Researcher: The target is the energy transducer TonB from Prevotella sp.

Target sequence: MKTINCIIMLLGMCMTINAQGLKTYSAHISVMKVEKKVEDKVFDVVEQYPSFPGGEGAMFSYISNNLQYPEKAQKNGIQGRVFIKFIVEKDGSISNVEVNRSVDPDLDNEAMRVIKNMPKWNPAKQNGTEVRAYYYVPVAFRLK

Starting minibinder sequence: MYEEFKKLLEKVKENGGEEVKKIVENIEELLEKIPPDAIPRWIVNVLFQMENWLEKDPELYEIIKEDAEDIIDEAVEELQ

In silico complex, binder last:
Amino acid sequence: MKTINCIIMLLGMCMTINAQGLKTYSAHISVMKVEKKVEDKVFDVVEQYPSFPGGEGAMFSYISNNLQYPEKAQKNGIQGRVFIKFIVEKDGSISNVEVNRSVDPDLDNEAMRVIKNMPKWNPAKQNGTEVRAYYYVPVAFRLK
Amino acid sequence: MYEEFKKLLEKVKENGGEEVKKIVENIEELLEKIPPDAIPRWIVNVLFQMENWLEKDPELYEIIKEDAEDIIDEAVEELQ
């Protein structure tokens, strides 16, 4: 179900066609709210997921080149693969970055930092239109 | 991993209710349209979304969780 947060004009929806006929009317007020909710939908499953510029290889290279193993975790031998969940927006920006699978607070924080600093992505597409979509990225911390 | 993913979808359909079955059928239809080189990434994202959906159905999740982890691990390895 979609959600909305809108504002535009509450009133205004008016489709103006109040010529009666359309029972969408009641919705007019909700339309203001609904417009926001509809635009805020984040797709769970899409035909074409977002992509990092240059593709998967480029994404993993970016992560590898920017990852800084937290000193405390490194000294304590803490390893693992953190999965980060985030939204790629229609303009390619990243939002709502959160840890989906945790390993260690310091590793989790570093993984989120790297994701948050990524360049803009190519957004997801559904039916030919850019949409907001969830994405999951593993960030691996390994010691030799 | 493609074949294991299809088998996992069958388990979810067989053990889930009508809503779950329809969701899986939609996933199966989309899967046929995904280019082969995009399949590993698509599967990873879909499996994580399925785990979120199954938070409400811990019995169903328990049935598939090991298979899902194995599939995610294989797919992530292929992406890297």

Modeller: None of these binders has been made or tested, so every structure and binding effect is a prediction.

Researcher: What's the predicted effect of Ile72 to Tyr, in the binder's fourth helix?

Modeller: Negative, and strongly so. Ile72 packs against Phe83 on a strand of the target. With tyrosine there, the complex has no reliable modelled arrangement, so its contacts can't be described. The long, rigid ring may be too bulky for the space. The starting design stays.

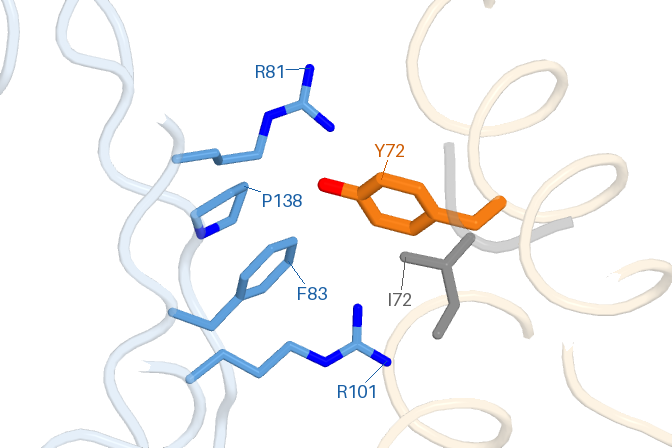
Ile72 to Tyr near target Arg81, Phe83, Arg101 and Pro138, with the old side chain gray, the new one orange and target residues blue. In every panel, a dashed line is a polar contact in that particular model; the text counts only contacts that most of the models share.

Researcher: Which direction does predicted binding move with Phe48 to His, in the third helix?

Modeller: Nowhere; it stays about flat. Phe48 lies against the target's Phe83, Arg101 and Tyr136. Histidine keeps the two aromatic neighbours but loses Arg101, while binder Asn52 gains a hydrogen bond to target Asn100. A smaller, more polar ring seems tolerable without offering an advantage, so Phe48 remains.

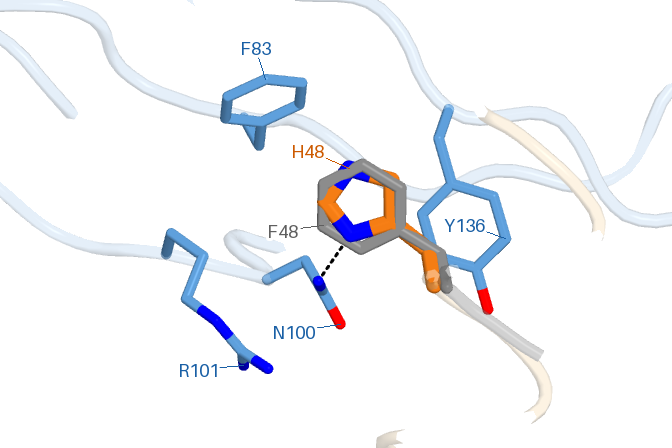
Phe48 to His, with target Phe83, Asn100, Arg101 and Tyr136.

Researcher: Is Ile72 to Thr likely to strengthen binding?

Modeller: No, it's predicted to weaken it. Threonine is branched like isoleucine but shorter and more polar, and it makes no lasting contact with target Phe83 or anything else across the interface. Taken with the tyrosine variant, this suggests the position needs a hydrophobic side chain of moderate size. Ile72 stays.

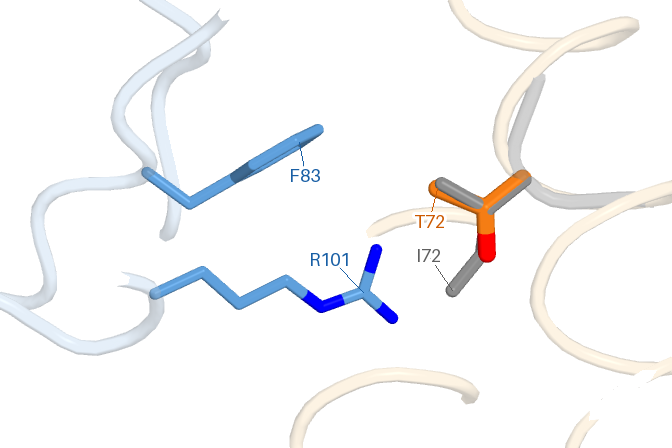
Ile72 to Thr, with target Phe83 and Arg101.

Researcher: Suppose someone swapped in Phe48 to Tyr. Would that be an upgrade for binding?

Modeller: No, a large predicted downgrade. Where phenylalanine packs on target Phe83, Arg101 and Tyr136, tyrosine leaves the binder without a dependable placement. The only addition is a hydroxyl at the ring's tip, so perhaps there is no room for it, or no partner to repay the cost of burying it. The starting design is still the best design so far.

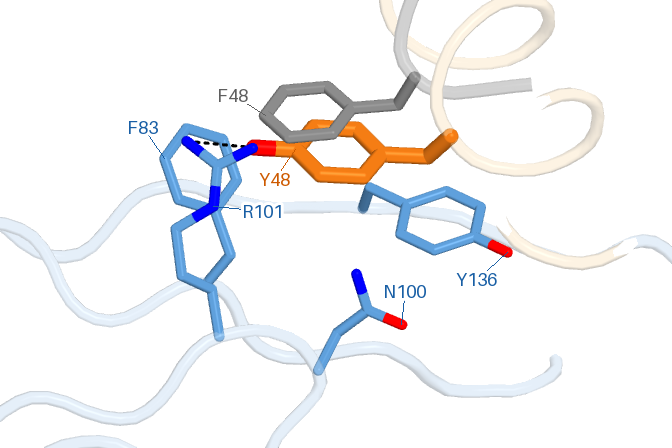
Phe48 to Tyr, with target Phe83, Asn100, Arg101 and Tyr136.

Researcher: Does Asn52 to Gln, in the third helix, raise, lower or preserve predicted binding?

Modeller: It raises it. Asn52 hydrogen-bonds to target Tyr136, whereas glutamine, the same amide on a longer stalk, bonds to target Asn100. Trading one partner for another doesn't by itself explain the gain, though glutamine generally suits a helix better than asparagine does. This variant becomes the best design so far.

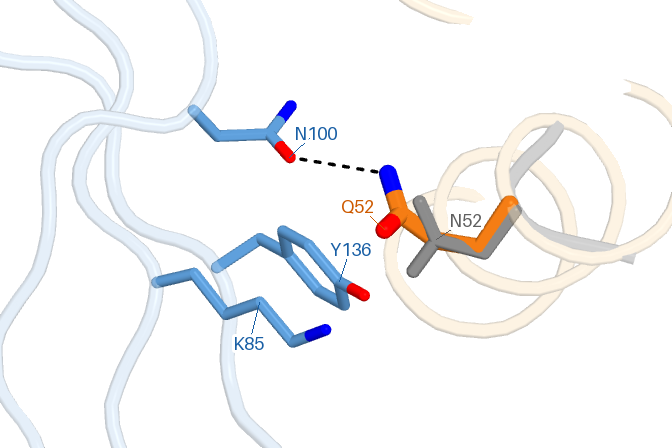
Asn52 to Gln, with target Lys85, Asn100 and Tyr136.

Researcher: I'm tempted to drop Leu79 to Met from the panel. Would that mean missing a better binder?

Modeller: No, drop it; predicted binding declines. Leu79, in the binder's fourth helix, rests against Glu56 on a target helix, and methionine does the same. The contacts don't account for the loss, although a more flexible side chain may cost more to hold in place. Leu79 is kept.

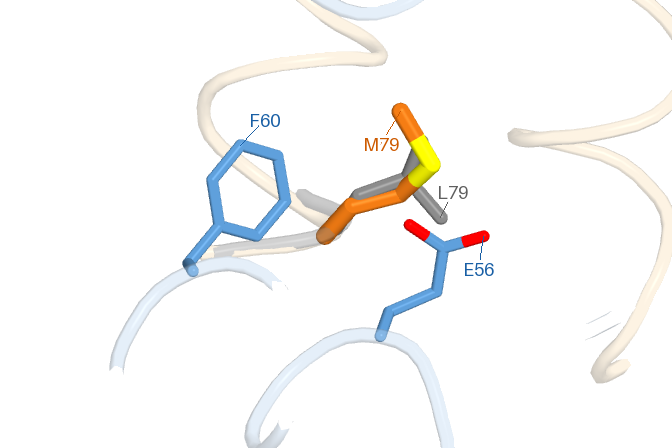
Leu79 to Met, with target Glu56 and Phe60.

Researcher: What's the computed effect of Phe48 to Leu on binding?

Modeller: Positive. In the Gln52 design, Phe48 touches target Phe83, Asn100, Arg101 and Tyr136, while leucine keeps only Phe83 and Tyr136. Binder Gln52, one helical turn away, now packs on target Lys85 and hydrogen-bonds to both Lys85 and Tyr136. I'd infer that leucine preserves the hydrophobic packing while letting its neighbour settle better. Leu48 joins Gln52 in the best design so far.

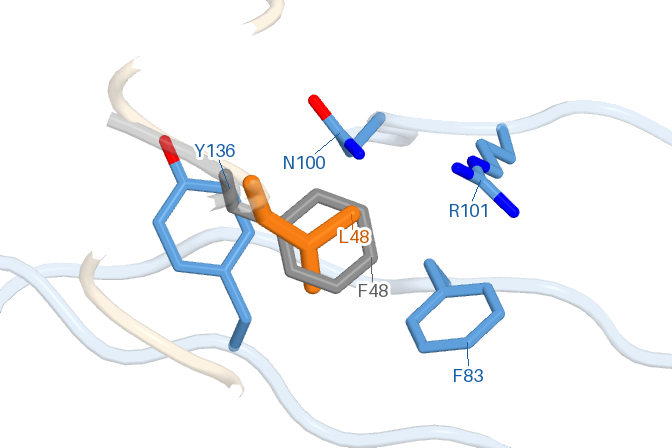
Phe48 to Leu, with target Phe83, Asn100, Arg101 and Tyr136.

Researcher: Which way does modelled binding go with Leu48 to Tyr?

Modeller: Steeply downward. Tyrosine still packs on target Phe83 and Tyr136, but the rest of the helix suffers. Binder Asn45 loses its hydrogen bond to the backbone of Tyr136, binder Val46 leaves target Tyr49, and Gln52 stops packing on target Lys85. Tyrosine fares badly here in both backgrounds, plausibly because its length disturbs how the helix sits. Leu48 stays.

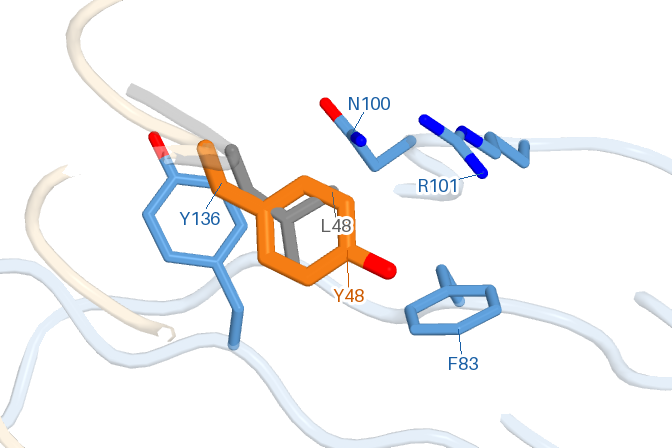
Leu48 to Tyr, with target Phe83, Asn100, Arg101 and Tyr136.

Researcher: Is Arg41 to Gln, in the third helix, likely to strengthen binding?

Modeller: No, it's expected to weaken it greatly. Arg41 forms a salt bridge with target Glu56, packs on Tyr135, and hydrogen-bonds to Tyr135 and the backbone of Tyr136. Glutamine keeps the backbone bond and touches Glu56 and Tyr135, but loses the salt bridge and the bond to Tyr135. Binder Trp42, Val46 and Gln52 also lose some packing. New contacts, including salt bridges from binder Glu77 to target Arg81 and Arg142, evidently don't compensate, and Arg41 is retained.

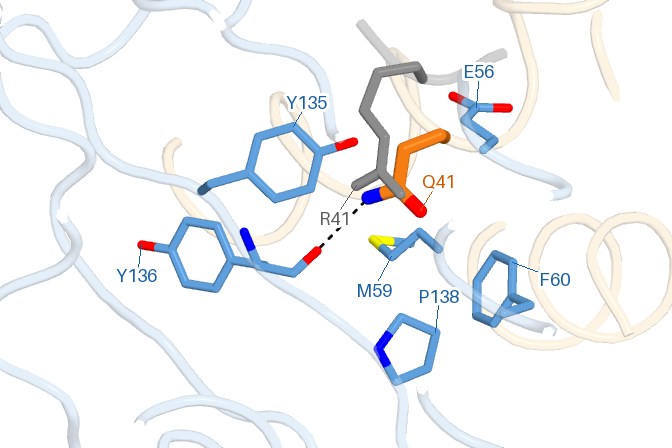
Arg41 to Gln, with target Glu56, Met59, Phe60, Tyr135, Tyr136 and Pro138.

Researcher: And if someone swapped in Arg41 to Tyr, would that be an upgrade?

Modeller: No, a severe downgrade in the predictions. The ring packs widely, on target Glu56, Met59, Phe60, Tyr135 and Pro138, but makes none of arginine's polar links. Binder Asn45 and Gln49 gain contacts, while binder Trp42 and Val46 come off target Val45. Both replacements suggest that arginine's charge and hydrogen bonding matter more than extra packing, so it stays.

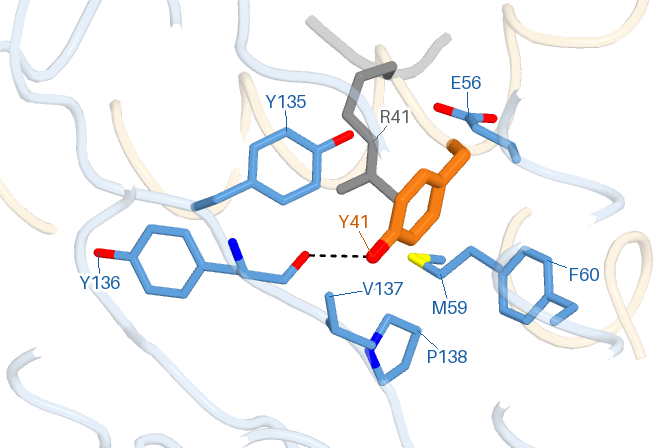
Arg41 to Tyr, with target Glu56, Met59, Phe60, Tyr135, Tyr136, Val137 and Pro138.

Researcher: Tell me whether Gln52 to Ile is predicted to raise, lower or preserve binding.

Modeller: It roughly preserves it. Glutamine hydrogen-bonds to target Lys85 and Tyr136 and packs on Lys85. Isoleucine can't make those bonds, but it packs against both residues. Lysine's carbon chain and tyrosine's ring offer nonpolar surface, which apparently serves about as well. With no clear gain, Gln52 remains.

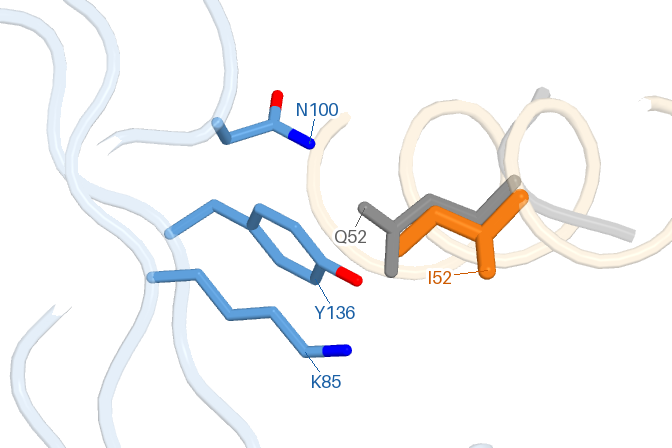
Gln52 to Ile, with target Lys85, Asn100 and Tyr136.

Researcher: Would I miss a better binder by leaving Glu69 to Trp off the panel?

Modeller: No, computed binding falls. Glu69, in the fourth helix, makes a salt bridge with target Arg101. Tryptophan packs on Arg101 and Phe83 instead. Aromatic rings can pair well with arginine, but here the opposite charge appears to be worth more. Glu69 is kept.

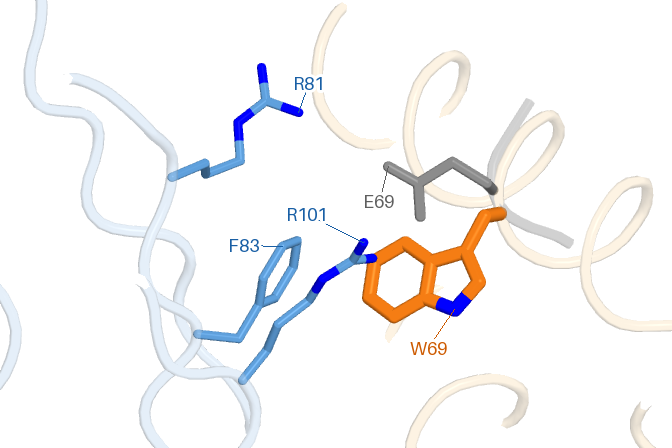
Glu69 to Trp, with target Arg81, Phe83 and Arg101.

Researcher: What's the predicted effect of Gln80 to Phe, at the binder's C-terminus?

Modeller: Strongly negative. Gln80 rests on target Phe60, and phenylalanine keeps that contact while also reaching Pro138. However, binder Asn45 loses its packing and backbone hydrogen bond with target Tyr136, touching Tyr135 instead, and binder Val46 leaves target Tyr49. Binder Trp53 gains a bond to target Asp44, but the ring may be shifting the binder out of its better position. Gln80 stays.

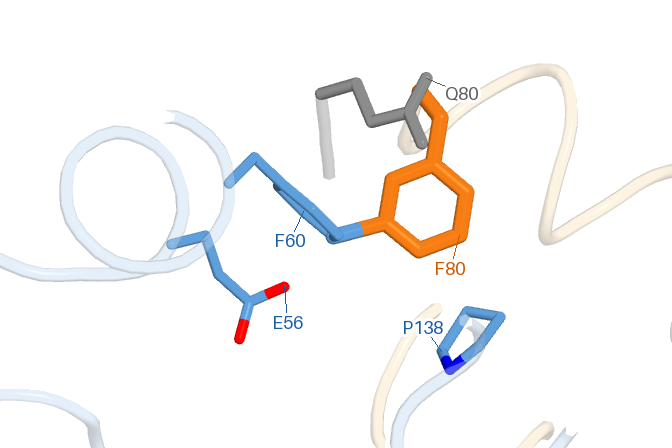
Gln80 to Phe, with target Glu56, Phe60 and Pro138.

Researcher: Where does predicted binding head with Val44 to Leu, in the third helix?

Modeller: Upward. Val44 has no consistent contact with the target, and leucine only grazes target Phe83. That is thin evidence for explaining the gain. Leucine favors helices more than valine does, so it might steady this part of the binder. Leu44 is carried into the best design so far, alongside Leu48 and Gln52.

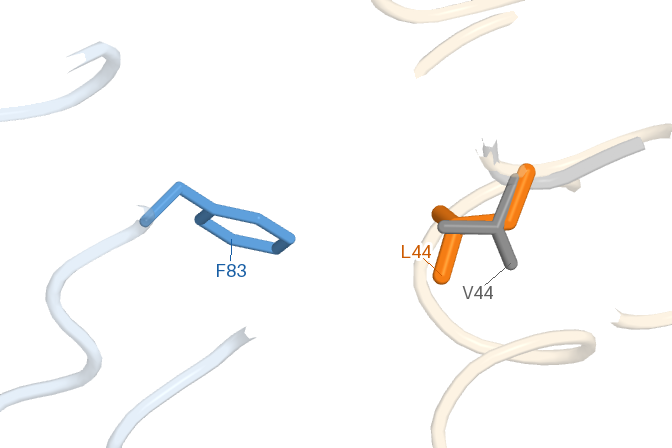
Val44 to Leu, with target Phe83.

Researcher: Is Leu79 to Gln likely to strengthen binding?

Modeller: No, it's predicted to weaken it sharply. Leucine packs on target Glu56, whereas glutamine lies against Phe60. Binder Arg41, Asn45 and Trp53 pick up contacts, but the salt bridge from binder Asp73 to target Arg81 disappears. Since methionine also does worse, leucine's compact, nonpolar shape may help seat the end of this helix. It stays.

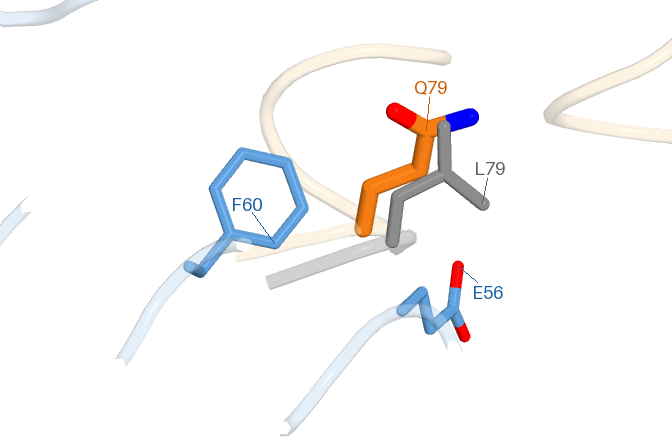
Leu79 to Gln, with target Glu56 and Phe60.

Researcher: Suppose binder Val46 to Asp went into the third helix. Would that be an upgrade?

Modeller: No, a major predicted downgrade. The valine packs on Val45 and Tyr49 in a target loop. Aspartate keeps Tyr49 and even hydrogen-bonds to it, but loses Val45, and binder Ile34 comes away from target Glu47. A negative charge probably sits poorly on a hydrophobic patch in a loop that also carries Asp44 and Glu47. The valine is retained.

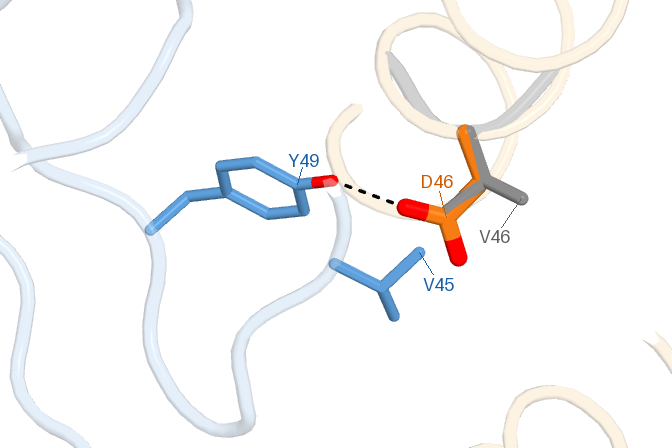
Binder Val46 to Asp, with target Val45 and Tyr49.

Researcher: Which design comes out best overall?

Modeller: The one combining Val44 to Leu, Phe48 to Leu and Asn52 to Gln. Its predicted binding is far better than the starting design's, and its interface is modelled with confidence.

Final sequence: MYEEFKKLLEKVKENGGEEVKKIVENIEELLEKIPPDAIPRWILNVLLQMEQWLEKDPELYEIIKEDAEDIIDEAVEELQ

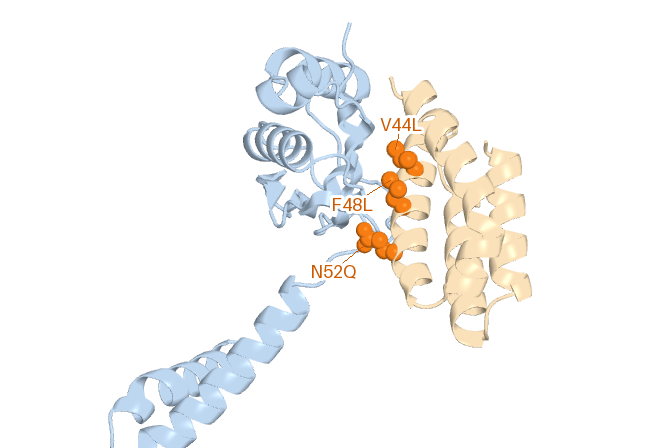
The whole final complex, with the target pale blue, the binder pale orange and the side chains that differ from the start as orange spheres.

Researcher: So what does this target want from a binder?

Modeller: The predictions favor moderately sized hydrophobic side chains on the target's strands: binder Leu48 against Phe83 and Tyr136, and Ile72 against Phe83. Leucine is also preferred at binder positions 44 and 79, while position 52 takes glutamine or isoleucine about equally well beside target Lys85 and Tyr136.

They also favor complementary charges, with binder Arg41 facing target Glu56 and binder Glu69 facing Arg101. On the target's loop, binder Val46 supplies nonpolar packing against Val45 and Tyr49. Binder Trp42, Asn45 and Gln49 add hydrogen bonds, and Glu51 and Asp73 add salt bridges, though no variant probes those positions.

What they disfavor in the binder is tyrosine at 48 or 72, phenylalanine at 80, threonine at 72, methionine or glutamine at 79, aspartate at 46, and giving up the charge at 41 or 69. A larger ring that touches more of this target is no guarantee of better predicted binding.